The surface this nanobody covers is a mixed one. Greasy side chains on the target's strands form its core, and helices and loops around them add acidic, basic and polar residues. The target is a DUF3783 domain-containing protein from Clostridium.

Target sequence: MIGLNRKVLLVYGFNEEEKSILKKLVIENKIPSFKCIDKSMATNSLECILCDVDNSKYYGELPEEKVVLFNSCKDKEVTKAISTIKENISMDVIFAMVTETSVKWSFKELLEHLIEEREWFKNNSK

Starting binder sequence: EVQLVESGGGLVQAGGSLRLSCVASGINIEFKFLAWYRQPPGNERDWVATIVGNSTSYADSVKGRFTVSRDNAKNTLYLQMNSLEPEDTATYYCWDLFYEIWGQGTLVTVSS

Modelled complex:
């Protein structure tokens, strides 16, 4: 499976207009290309998603959050993508790195972890 | 509370080595974009090194002498500084891009 070294953004929670803007930003601002995660993929591992392997469909609920996960992106690519997305689409986005640890997690597991962390941060930073 | 806390600074002679630590609480550093910056006396903060995923990068002035790393079990970011020069004298800060938080800093003084 070659997808683990794939330079790609995994994006979730963007509507069709926002995805259209993302495509434009990839071309014009030269941010890394992206693959959409939809709710049906939630129980698949990030490894499966990166390799375009569909093991199961999820039919339950997921939080309504905008998420961008960076896979195999370099620091300048990450900083450029974040600033470009914030300037052109939304300031309310959860960002994280895909790692050798999280690549084996399901998207649902990672999403829930990231939301829990953000809520902890909000409650403990004041 | 959520914090980044630097330690390991101090006085060292030129040519010496120090290892700085940045302990994070409230966030999981493995999934974050982390960097070291430094502020020389009377100057602005300068970027030193970045670690993000499996990627590291360094300012030209420190390449080959400084190494950034992380220990996920300890939720700690490190900066190994070798072959220190007086020009490395600064307060060193760790920083996370995703939450846009800074540590309080740790002072490194390199004497000739």

Numbering simply runs along each chain, not by an antibody scheme. On the target, Phe70, Phe95, Ala96 and Met97 make up much of the greasy core. Asp75, Val78, Thr79 and Ile82 lie on one side, and Glu117, Arg118 and Phe121 on another. The binder reaches them mostly through its three loops, CDR1, CDR2 and CDR3.

Nothing here was tested in the lab: the structures and the effects on binding are all model predictions. Each round tries one or two swaps on the working design, which changes only when the prediction improves.

### Round 1: Thr50→Tyr and Leu97→Tyr

Problem: Does pairing Thr50→Tyr in CDR2 with Leu97→Tyr in CDR3 improve binding to the target?

Solution: No, it is predicted to make binding far worse. Thr50 rests against target Asp75, while Leu97 only grazes Thr79 and Ile82. With both tyrosines in place, the model finds no placement it trusts. Two much larger side chains may simply not fit, though the pair can't say which one matters more.

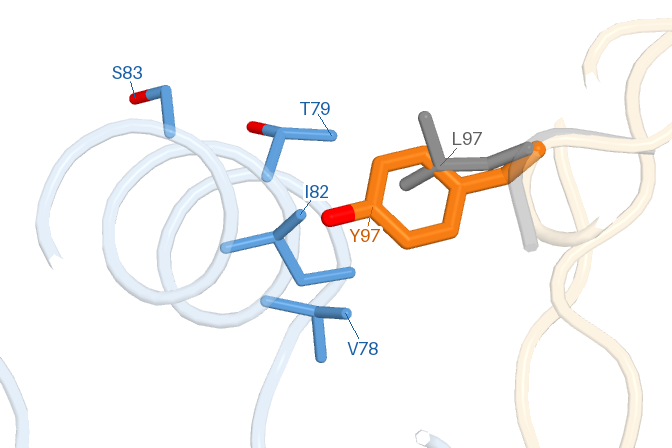
Leu97→Tyr laid onto the earlier pose, near target Val78, Thr79, Ile82 and Ser83; old side chain gray, new one orange, target residues blue. Throughout, dashed lines are the polar contacts of just the one model drawn; some don't hold up in repeat predictions, and the text doesn't count them.

### Round 2: Lys32→Glu

Problem: Is Lys32→Glu, in CDR1, expected to increase the affinity of the binder for the target?

Solution: No; a large decrease is expected. Lys32 forms a salt bridge with target Glu117. Glutamate reverses the charge, so two negative groups would face each other, which probably explains why the model loses confidence in the complex.

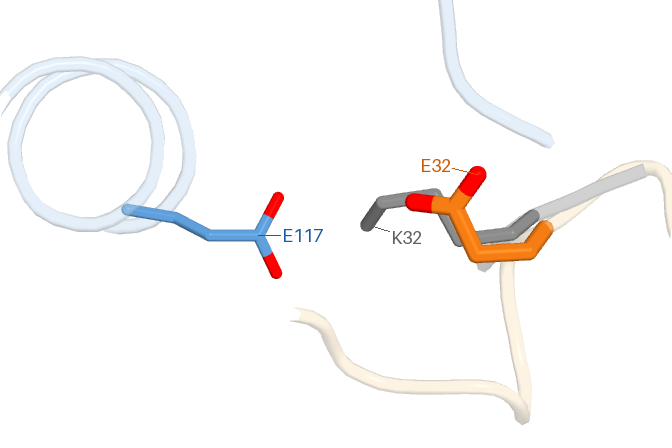
Lys32→Glu laid onto the earlier pose, with target Glu117.

### Round 3: Ile27→Pro

Problem: Is Ile27→Pro, early in CDR1, likely to make the binder stickier toward the target?

Solution: No, likely much less sticky. Ile27 lies against target Glu117, and its neighbor Asn28 bonds to the same residue through its backbone. Proline is rigid and may disturb this stretch of loop. No reliable pose comes back, so that remains an inference.

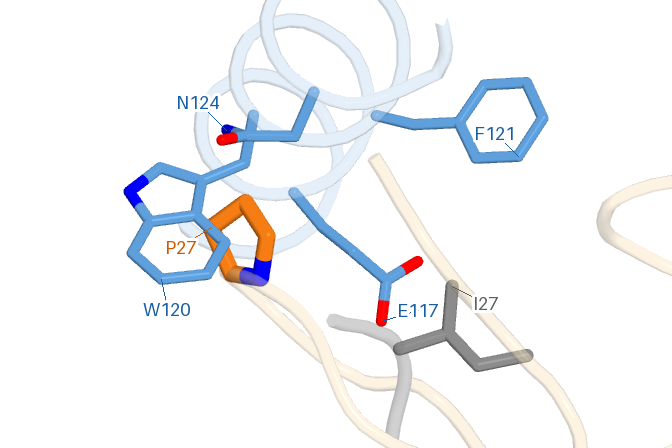
Ile27→Pro laid onto the earlier pose, with target Glu117, Trp120, Phe121 and Asn124.

### Round 4: Phe33→Ser and Tyr99→Arg

Problem: Would Phe33→Ser in CDR1 plus Tyr99→Arg in CDR3 likely compromise the hold of the binder on the target?

Solution: Yes, likely compromising it badly. Phe33 covers target Asp75, Val78 and Thr79. Tyr99 hydrogen-bonds to Glu117 and also touches Arg118 and Phe121. The swaps trade two aromatic side chains for a small polar one and a charged one, and the interface can no longer be modelled with confidence. Losing that aromatic surface may be the cause, but the two effects can't be separated.

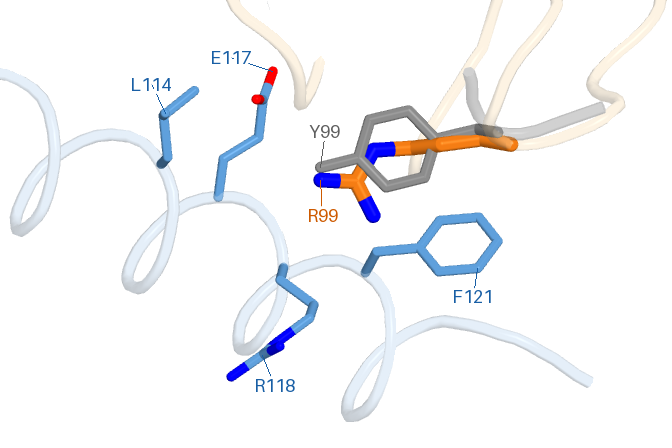
Tyr99→Arg, with target Leu114, Glu117, Arg118 and Phe121.

### Round 5: Phe31→Pro and Phe98→Leu

Problem: Does combining Phe31→Pro in CDR1 with Phe98→Leu in CDR3 improve binding to the target?

Solution: No, it is predicted to make binding far worse. Phe31 pairs backbone to backbone with target Met97 and touches Thr99, Ser102, Trp105, Leu110 and His113. Phe98 covers the greasy core: Phe70, Val78, Ile82, Phe95, Ala96 and Met97. Leucine is smaller and would probably cover less of that core, but proline changed at the same time, and no dependable pose shows the result.

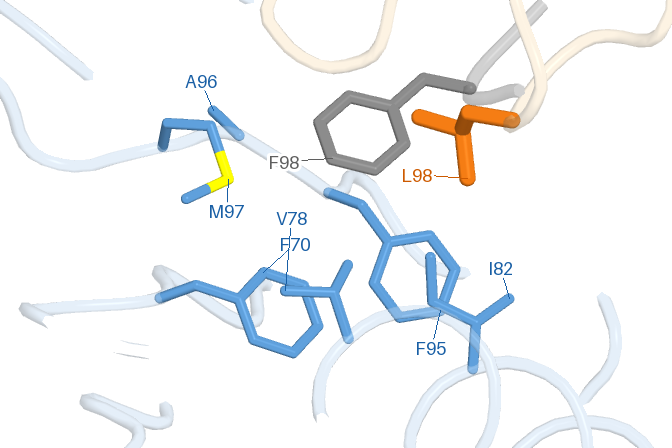
Phe98→Leu laid onto the earlier pose, with target Phe70, Val78, Ile82, Phe95, Ala96 and Met97.

### Round 6: Asn28→Thr and Tyr99→Phe

Problem: Are Asn28→Thr in CDR1 and Tyr99→Phe in CDR3 together expected to increase the affinity of the binder for the target?

Solution: Yes, an increase is expected, and both swaps join the working design. Residue 28 keeps its backbone hydrogen bond to target Glu117, and the threonine side chain adds bonds to His113 and Glu117. Phe99 gives up tyrosine's bond to Glu117 but still rests on Glu117, Arg118 and Phe121. The new polar contacts at 28 may outweigh the one lost at 99, though the swaps weren't tried apart.

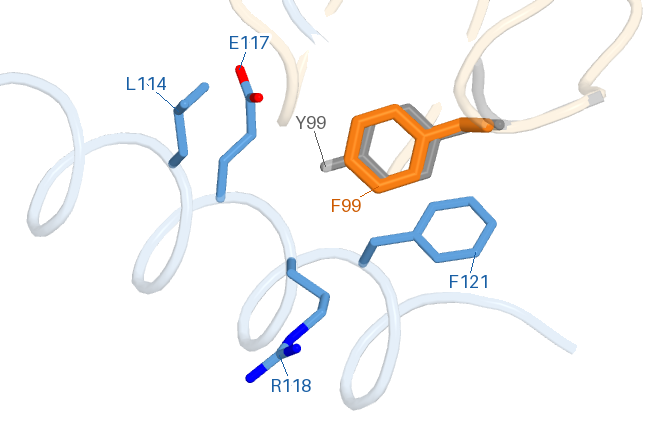
Tyr99→Phe, with target Leu114, Glu117, Arg118 and Phe121.

### Round 7: Gly26→Phe and Phe33→Arg

Problem: Is the CDR1 pair Gly26→Phe and Phe33→Arg likely to make the binder stickier toward the target?

Solution: No, likely much less sticky. Gly26 just brushes target Glu117 and Trp120, while Phe33 sits on Asp75, Val78 and Thr79. Arginine could in principle attract Asp75, but it is a poor match for Val78. Phenylalanine at 26 also adds bulk, and the model settles on no clear arrangement.

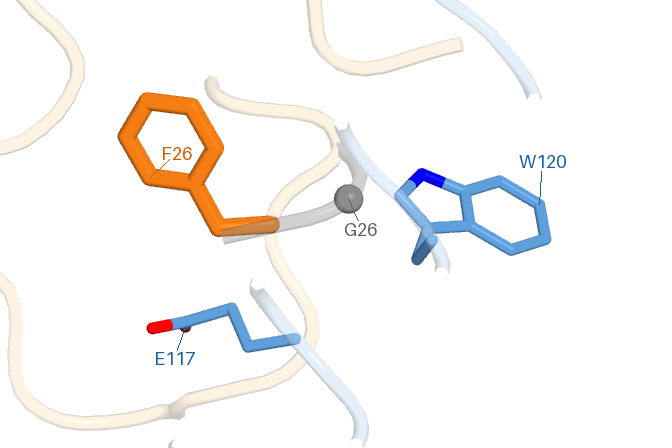
Gly26→Phe laid onto the earlier pose, with target Glu117 and Trp120.

### Round 8: Leu97→Ile

Problem: Would Leu97→Ile, in CDR3, likely compromise the hold of the binder on the target?

Solution: Yes, likely compromising it severely. In the working design Leu97 nestles against target Ile82; isoleucine only skims Ile82 and Thr79. The two side chains are equally greasy and similar in size, so shape may matter here. Still, so small a change in contacts doesn't fully explain so large a predicted drop.

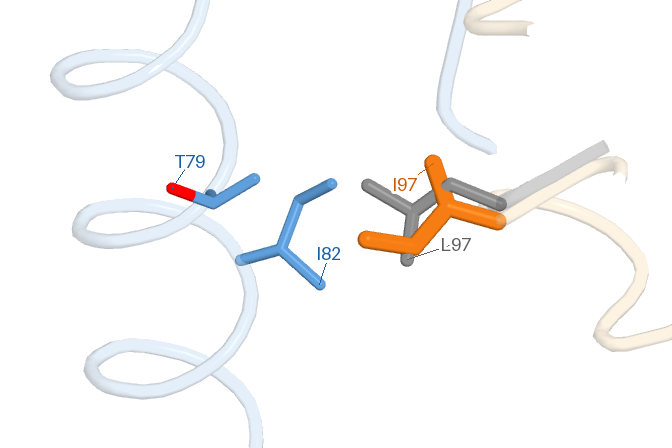
Leu97→Ile, with target Thr79 and Ile82.

### Round 9: Phe33→Met and Thr50→Val

Problem: Does Phe33→Met in CDR1 with Thr50→Val in CDR2 improve binding to the target?

Solution: No, it is predicted to make binding far worse. Both positions meet target Asp75, and Phe33 also covers Val78 and Thr79. Methionine is greasy but lacks the aromatic ring, and valine lacks threonine's polar group. Either loss could matter; without a trustworthy pose, the contacts don't decide.

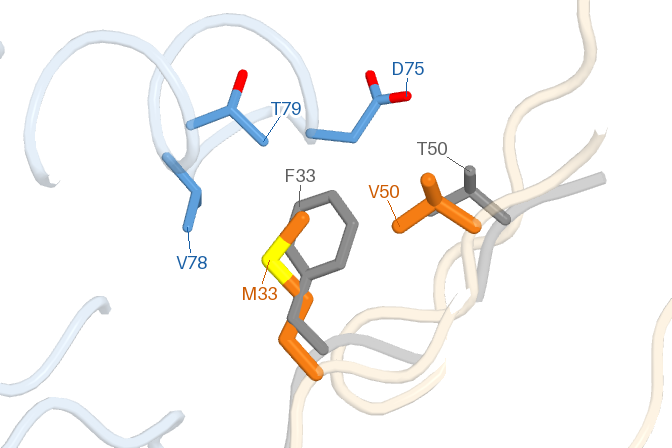
Phe33→Met and Thr50→Val, with target Asp75, Val78 and Thr79.

### Round 10: Gly26→Pro and Ile27→Val

Problem: Are Gly26→Pro and Ile27→Val, neighbors in CDR1, expected to increase the affinity of the binder for the target?

Solution: No; a large decrease is expected. Gly26 makes only glancing contact with target Glu117 and Trp120, and Ile27 leans on Glu117. Valine is a mild change, whereas proline stiffens a spot that held flexible glycine. That may be what unsettles the modelled complex, but the pair leaves it open.

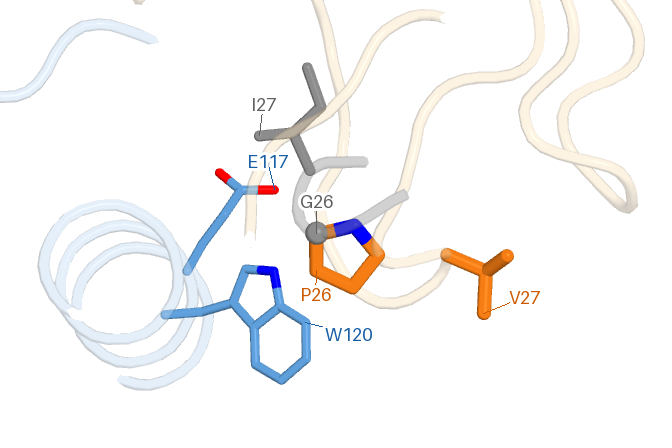
Gly26→Pro and Ile27→Val laid onto the earlier pose, with target Glu117 and Trp120.

### Round 11: Phe98→Tyr

Problem: Is Phe98→Tyr, in CDR3, likely to make the binder stickier toward the target?

Solution: No, likely far less sticky. Phe98 is surrounded by target Phe70, Val78, Ile82, Phe95, Ala96 and Met97. Tyrosine keeps the ring but adds a polar hydroxyl, which probably sits badly among so many greasy neighbors. The model offers no firm pose to check this against.

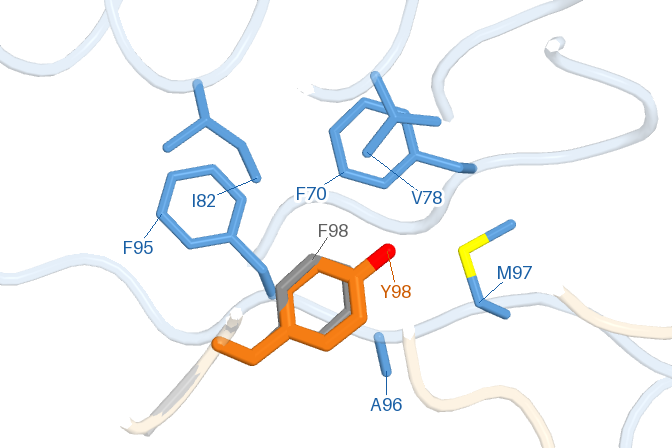
Phe98→Tyr laid onto the earlier pose, with target Phe70, Val78, Ile82, Phe95, Ala96 and Met97.

### Round 12: Phe31→His and Phe99→Gly

Problem: Would Phe31→His in CDR1 and Phe99→Gly in CDR3 likely compromise the hold of the binder on the target?

Solution: Yes, likely compromising it heavily. Phe31 touches target Ser102, Trp105, Leu110 and His113, besides its backbone pairing with Met97. Phe99 covers Glu117, Arg118 and Phe121. Glycine has no side chain to cover anything, a likely cost, but histidine's share is unknown and the pose is unresolved.

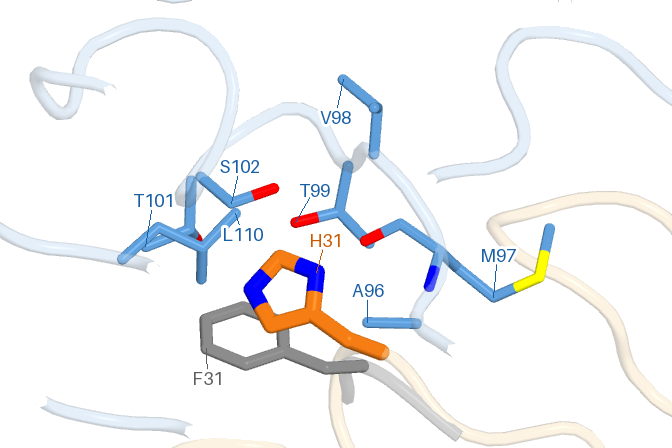
Phe31→His laid onto the earlier pose, with target Ala96, Met97, Val98, Thr99, Thr101, Ser102 and Leu110.

### Round 13: Thr28→Ser and Phe31→Leu

Problem: Does the CDR1 pair Thr28→Ser and Phe31→Leu improve binding to the target?

Solution: No, it is predicted to make binding far worse. Thr28 bonds to target His113 and Glu117, and serine could in principle do the same. Leucine keeps position 31 greasy but smaller. Both are gentle changes, and with no credible pose the contacts don't explain the size of the drop.

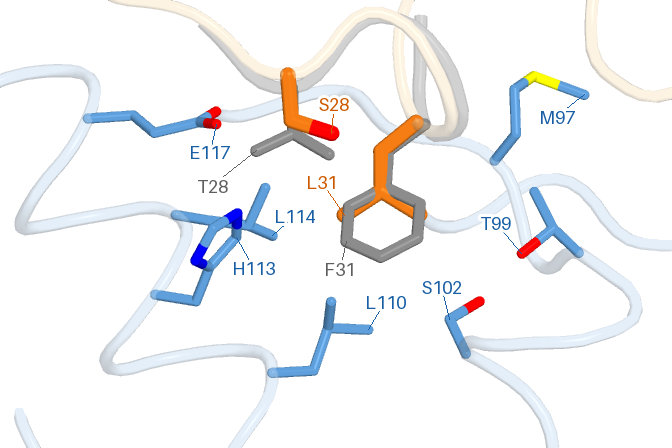
Thr28→Ser and Phe31→Leu, with target Met97, Thr99, Ser102, Leu110, His113, Leu114 and Glu117.

### Round 14: Val52→Ala

Problem: Is Val52→Ala, in CDR2, expected to increase the affinity of the binder for the target?

Solution: Yes, an increase is expected, and alanine joins the working design. Val52 touches target Asp75 and Met97; Ala52 keeps only Met97. Elsewhere, binder Glu30 gains contact with Thr101. Trimming a greasy side chain away from a charged aspartate may help.

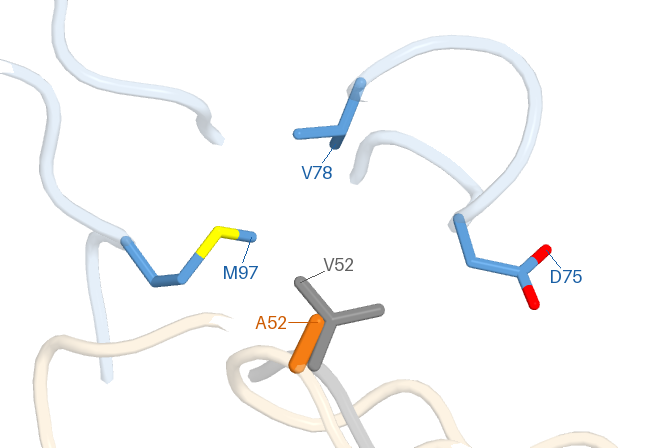
Val52→Ala, with target Asp75, Val78 and Met97.

### Round 15: Phe33→Met and Thr50→Arg

Problem: Is Phe33→Met in CDR1 with Thr50→Arg in CDR2 likely to make the binder stickier toward the target?

Solution: No, likely much less sticky. Arg50 does gain a salt bridge with target Asp75. Met33, however, keeps Asp75 and Val78 but loses Thr79, and Phe99 loses Arg118. The new charge pair apparently doesn't make up for what the two swaps cost together.

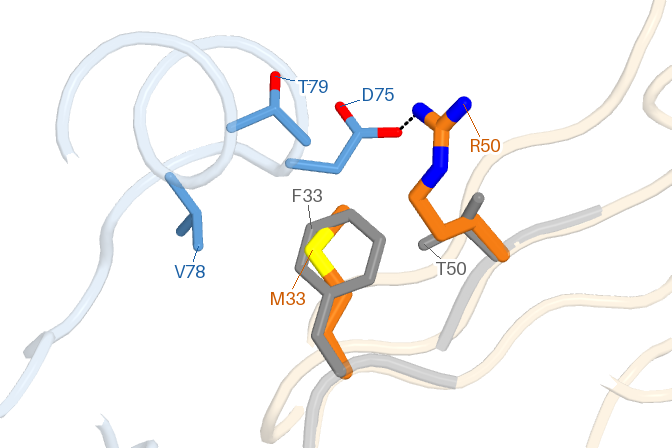
Phe33→Met and Thr50→Arg, with target Asp75, Val78 and Thr79.

### Round 16: Phe31→Arg and Lys32→Gln

Problem: Would Phe31→Arg and Lys32→Gln, side by side in CDR1, likely compromise the hold of the binder on the target?

Solution: Yes, likely compromising it strongly. The modelled pose shifts. Arg31 leaves Phe31's neighbors and merely grazes target Glu117 and Phe121, while uncharged Gln32 loses the salt bridge to Glu117. Thr28 loses its bonds to His113 and Glu117, and Glu30 its contact with Thr101. A charged arginine probably suits the greasy surroundings of position 31 poorly, but both swaps may contribute.

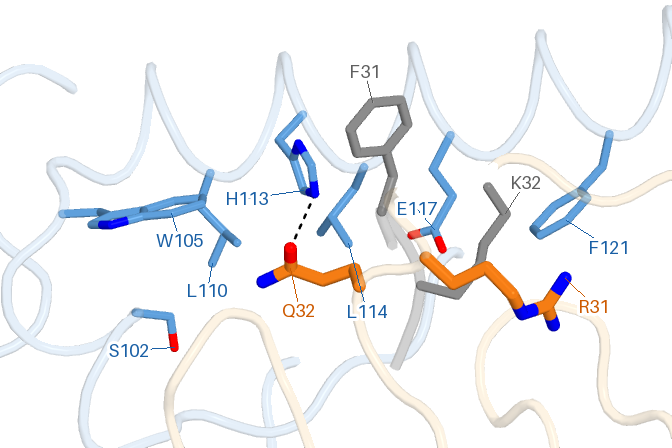
Phe31→Arg and Lys32→Gln, old binder laid onto the new pose, with target Ser102, Trp105, Leu110, His113, Leu114, Glu117 and Phe121.

### Round 17: Thr28→Asp and Phe31→Leu

Problem: Does the CDR1 pair Thr28→Asp and Phe31→Leu improve binding to the target?

Solution: No, it is predicted to make binding far worse. Asp28 keeps the bond to target His113 and the backbone bond to Glu117. Leu31 keeps its backbone pairing with Met97 but touches only Leu110. Aspartate also brings a negative charge close to Glu117, a plausible penalty that this pair can't isolate.

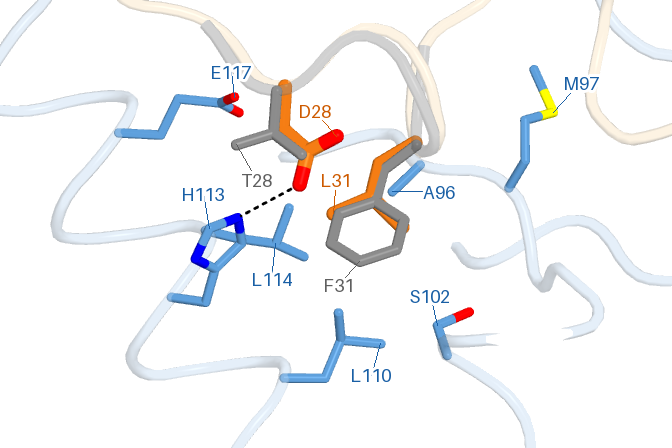
Thr28→Asp and Phe31→Leu, with target Ala96, Met97, Ser102, Leu110, His113, Leu114 and Glu117.

### Round 18: Phe98→Tyr and Phe99→Val

Problem: Are Phe98→Tyr and Phe99→Val, adjacent in CDR3, expected to increase the affinity of the binder for the target?

Solution: No; a large decrease is expected. Tyr98 again puts a hydroxyl against the target's greasy core, and on its own it already had a poor prediction. Val99 is smaller than the phenylalanine that covers Glu117, Arg118 and Phe121. Its own effect stays hidden, and the pose is again uncertain.

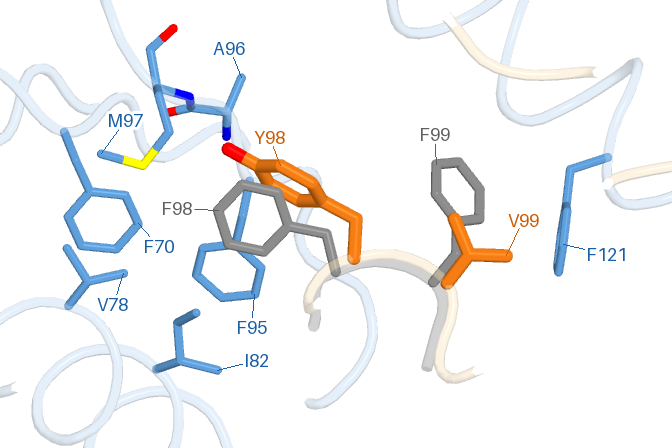
Phe98→Tyr and Phe99→Val laid onto the earlier pose, with target Phe70, Val78, Ile82, Phe95, Ala96, Met97 and Phe121.

### Round 19: Phe31→Leu and Lys32→His

Problem: Is the CDR1 pair Phe31→Leu and Lys32→His likely to make the binder stickier toward the target?

Solution: Yes, likely stickier, and both swaps join the working design. Leu31 keeps the backbone pairing with target Met97 and the contact with Leu110, but gives up Ser102, Trp105 and His113. His32 replaces the salt bridge to Glu117 with a hydrogen bond, and Phe98 loses Val78. On contacts alone this looks like a loss, so they don't explain the gain.

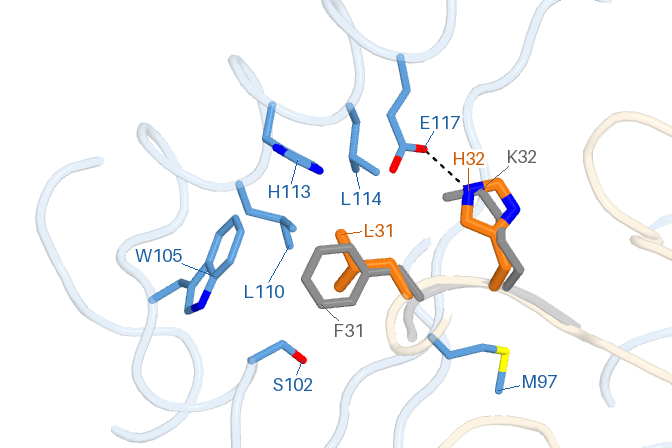
Phe31→Leu and Lys32→His, with target Met97, Ser102, Trp105, Leu110, His113, Leu114 and Glu117.

### What this target wants from a binder

The last working design is the best overall, predicted to bind far better than the start. It carries Thr28, Leu31, His32, Ala52 and Phe99.

Final binder sequence: EVQLVESGGGLVQAGGSLRLSCVASGITIELHFLAWYRQPPGNERDWVATIAGNSTSYADSVKGRFTVSRDNAKNTLYLQMNSLEPEDTATYYCWDLFFEIWGQGTLVTVSS

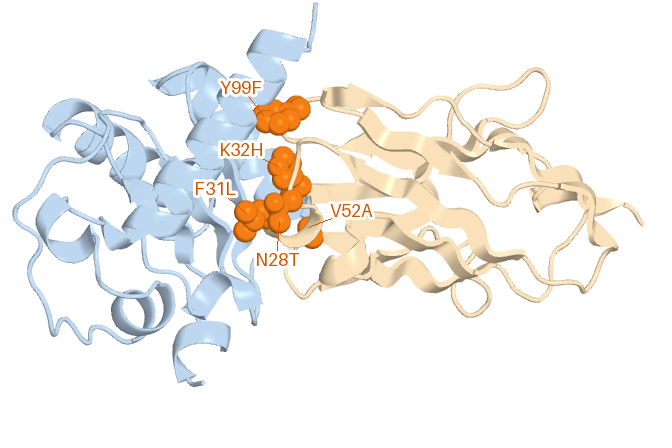
The whole final complex, target pale blue and binder pale orange, with the side chains that differ from the start as orange spheres.

The predictions favor a greasy anchor in CDR3. Position 98 wants phenylalanine against Phe70, Ile82, Phe95, Ala96 and Met97: tyrosine fails even alone, and leucine fails in a pair. Position 97 prefers leucine, since isoleucine alone is predicted to be much worse. Position 99 does well as phenylalanine beside Glu117, Arg118 and Phe121; arginine, glycine and valine all fare badly, though always with a partner swap.

In CDR1, Phe33 looks worth keeping over Asp75, Val78 and Thr79, as serine, arginine and methionine all appear in losing pairs. Facing Glu117, position 32 should be able to make a polar bond without a negative charge: lysine and histidine both serve, while glutamate is a clear thing to avoid. Threonine suits position 28, near His113 and Glu117. Leucine at 31 succeeds only alongside His32, so its value seems to depend on its partners. Proline at 27 is best avoided, and changes at Gly26 have only appeared in losing pairs.

In CDR2, a small alanine at 52 is favored against Met97. Thr50 is safest left alone beside Asp75, since even an arginine that gains a salt bridge there sits in a losing pair.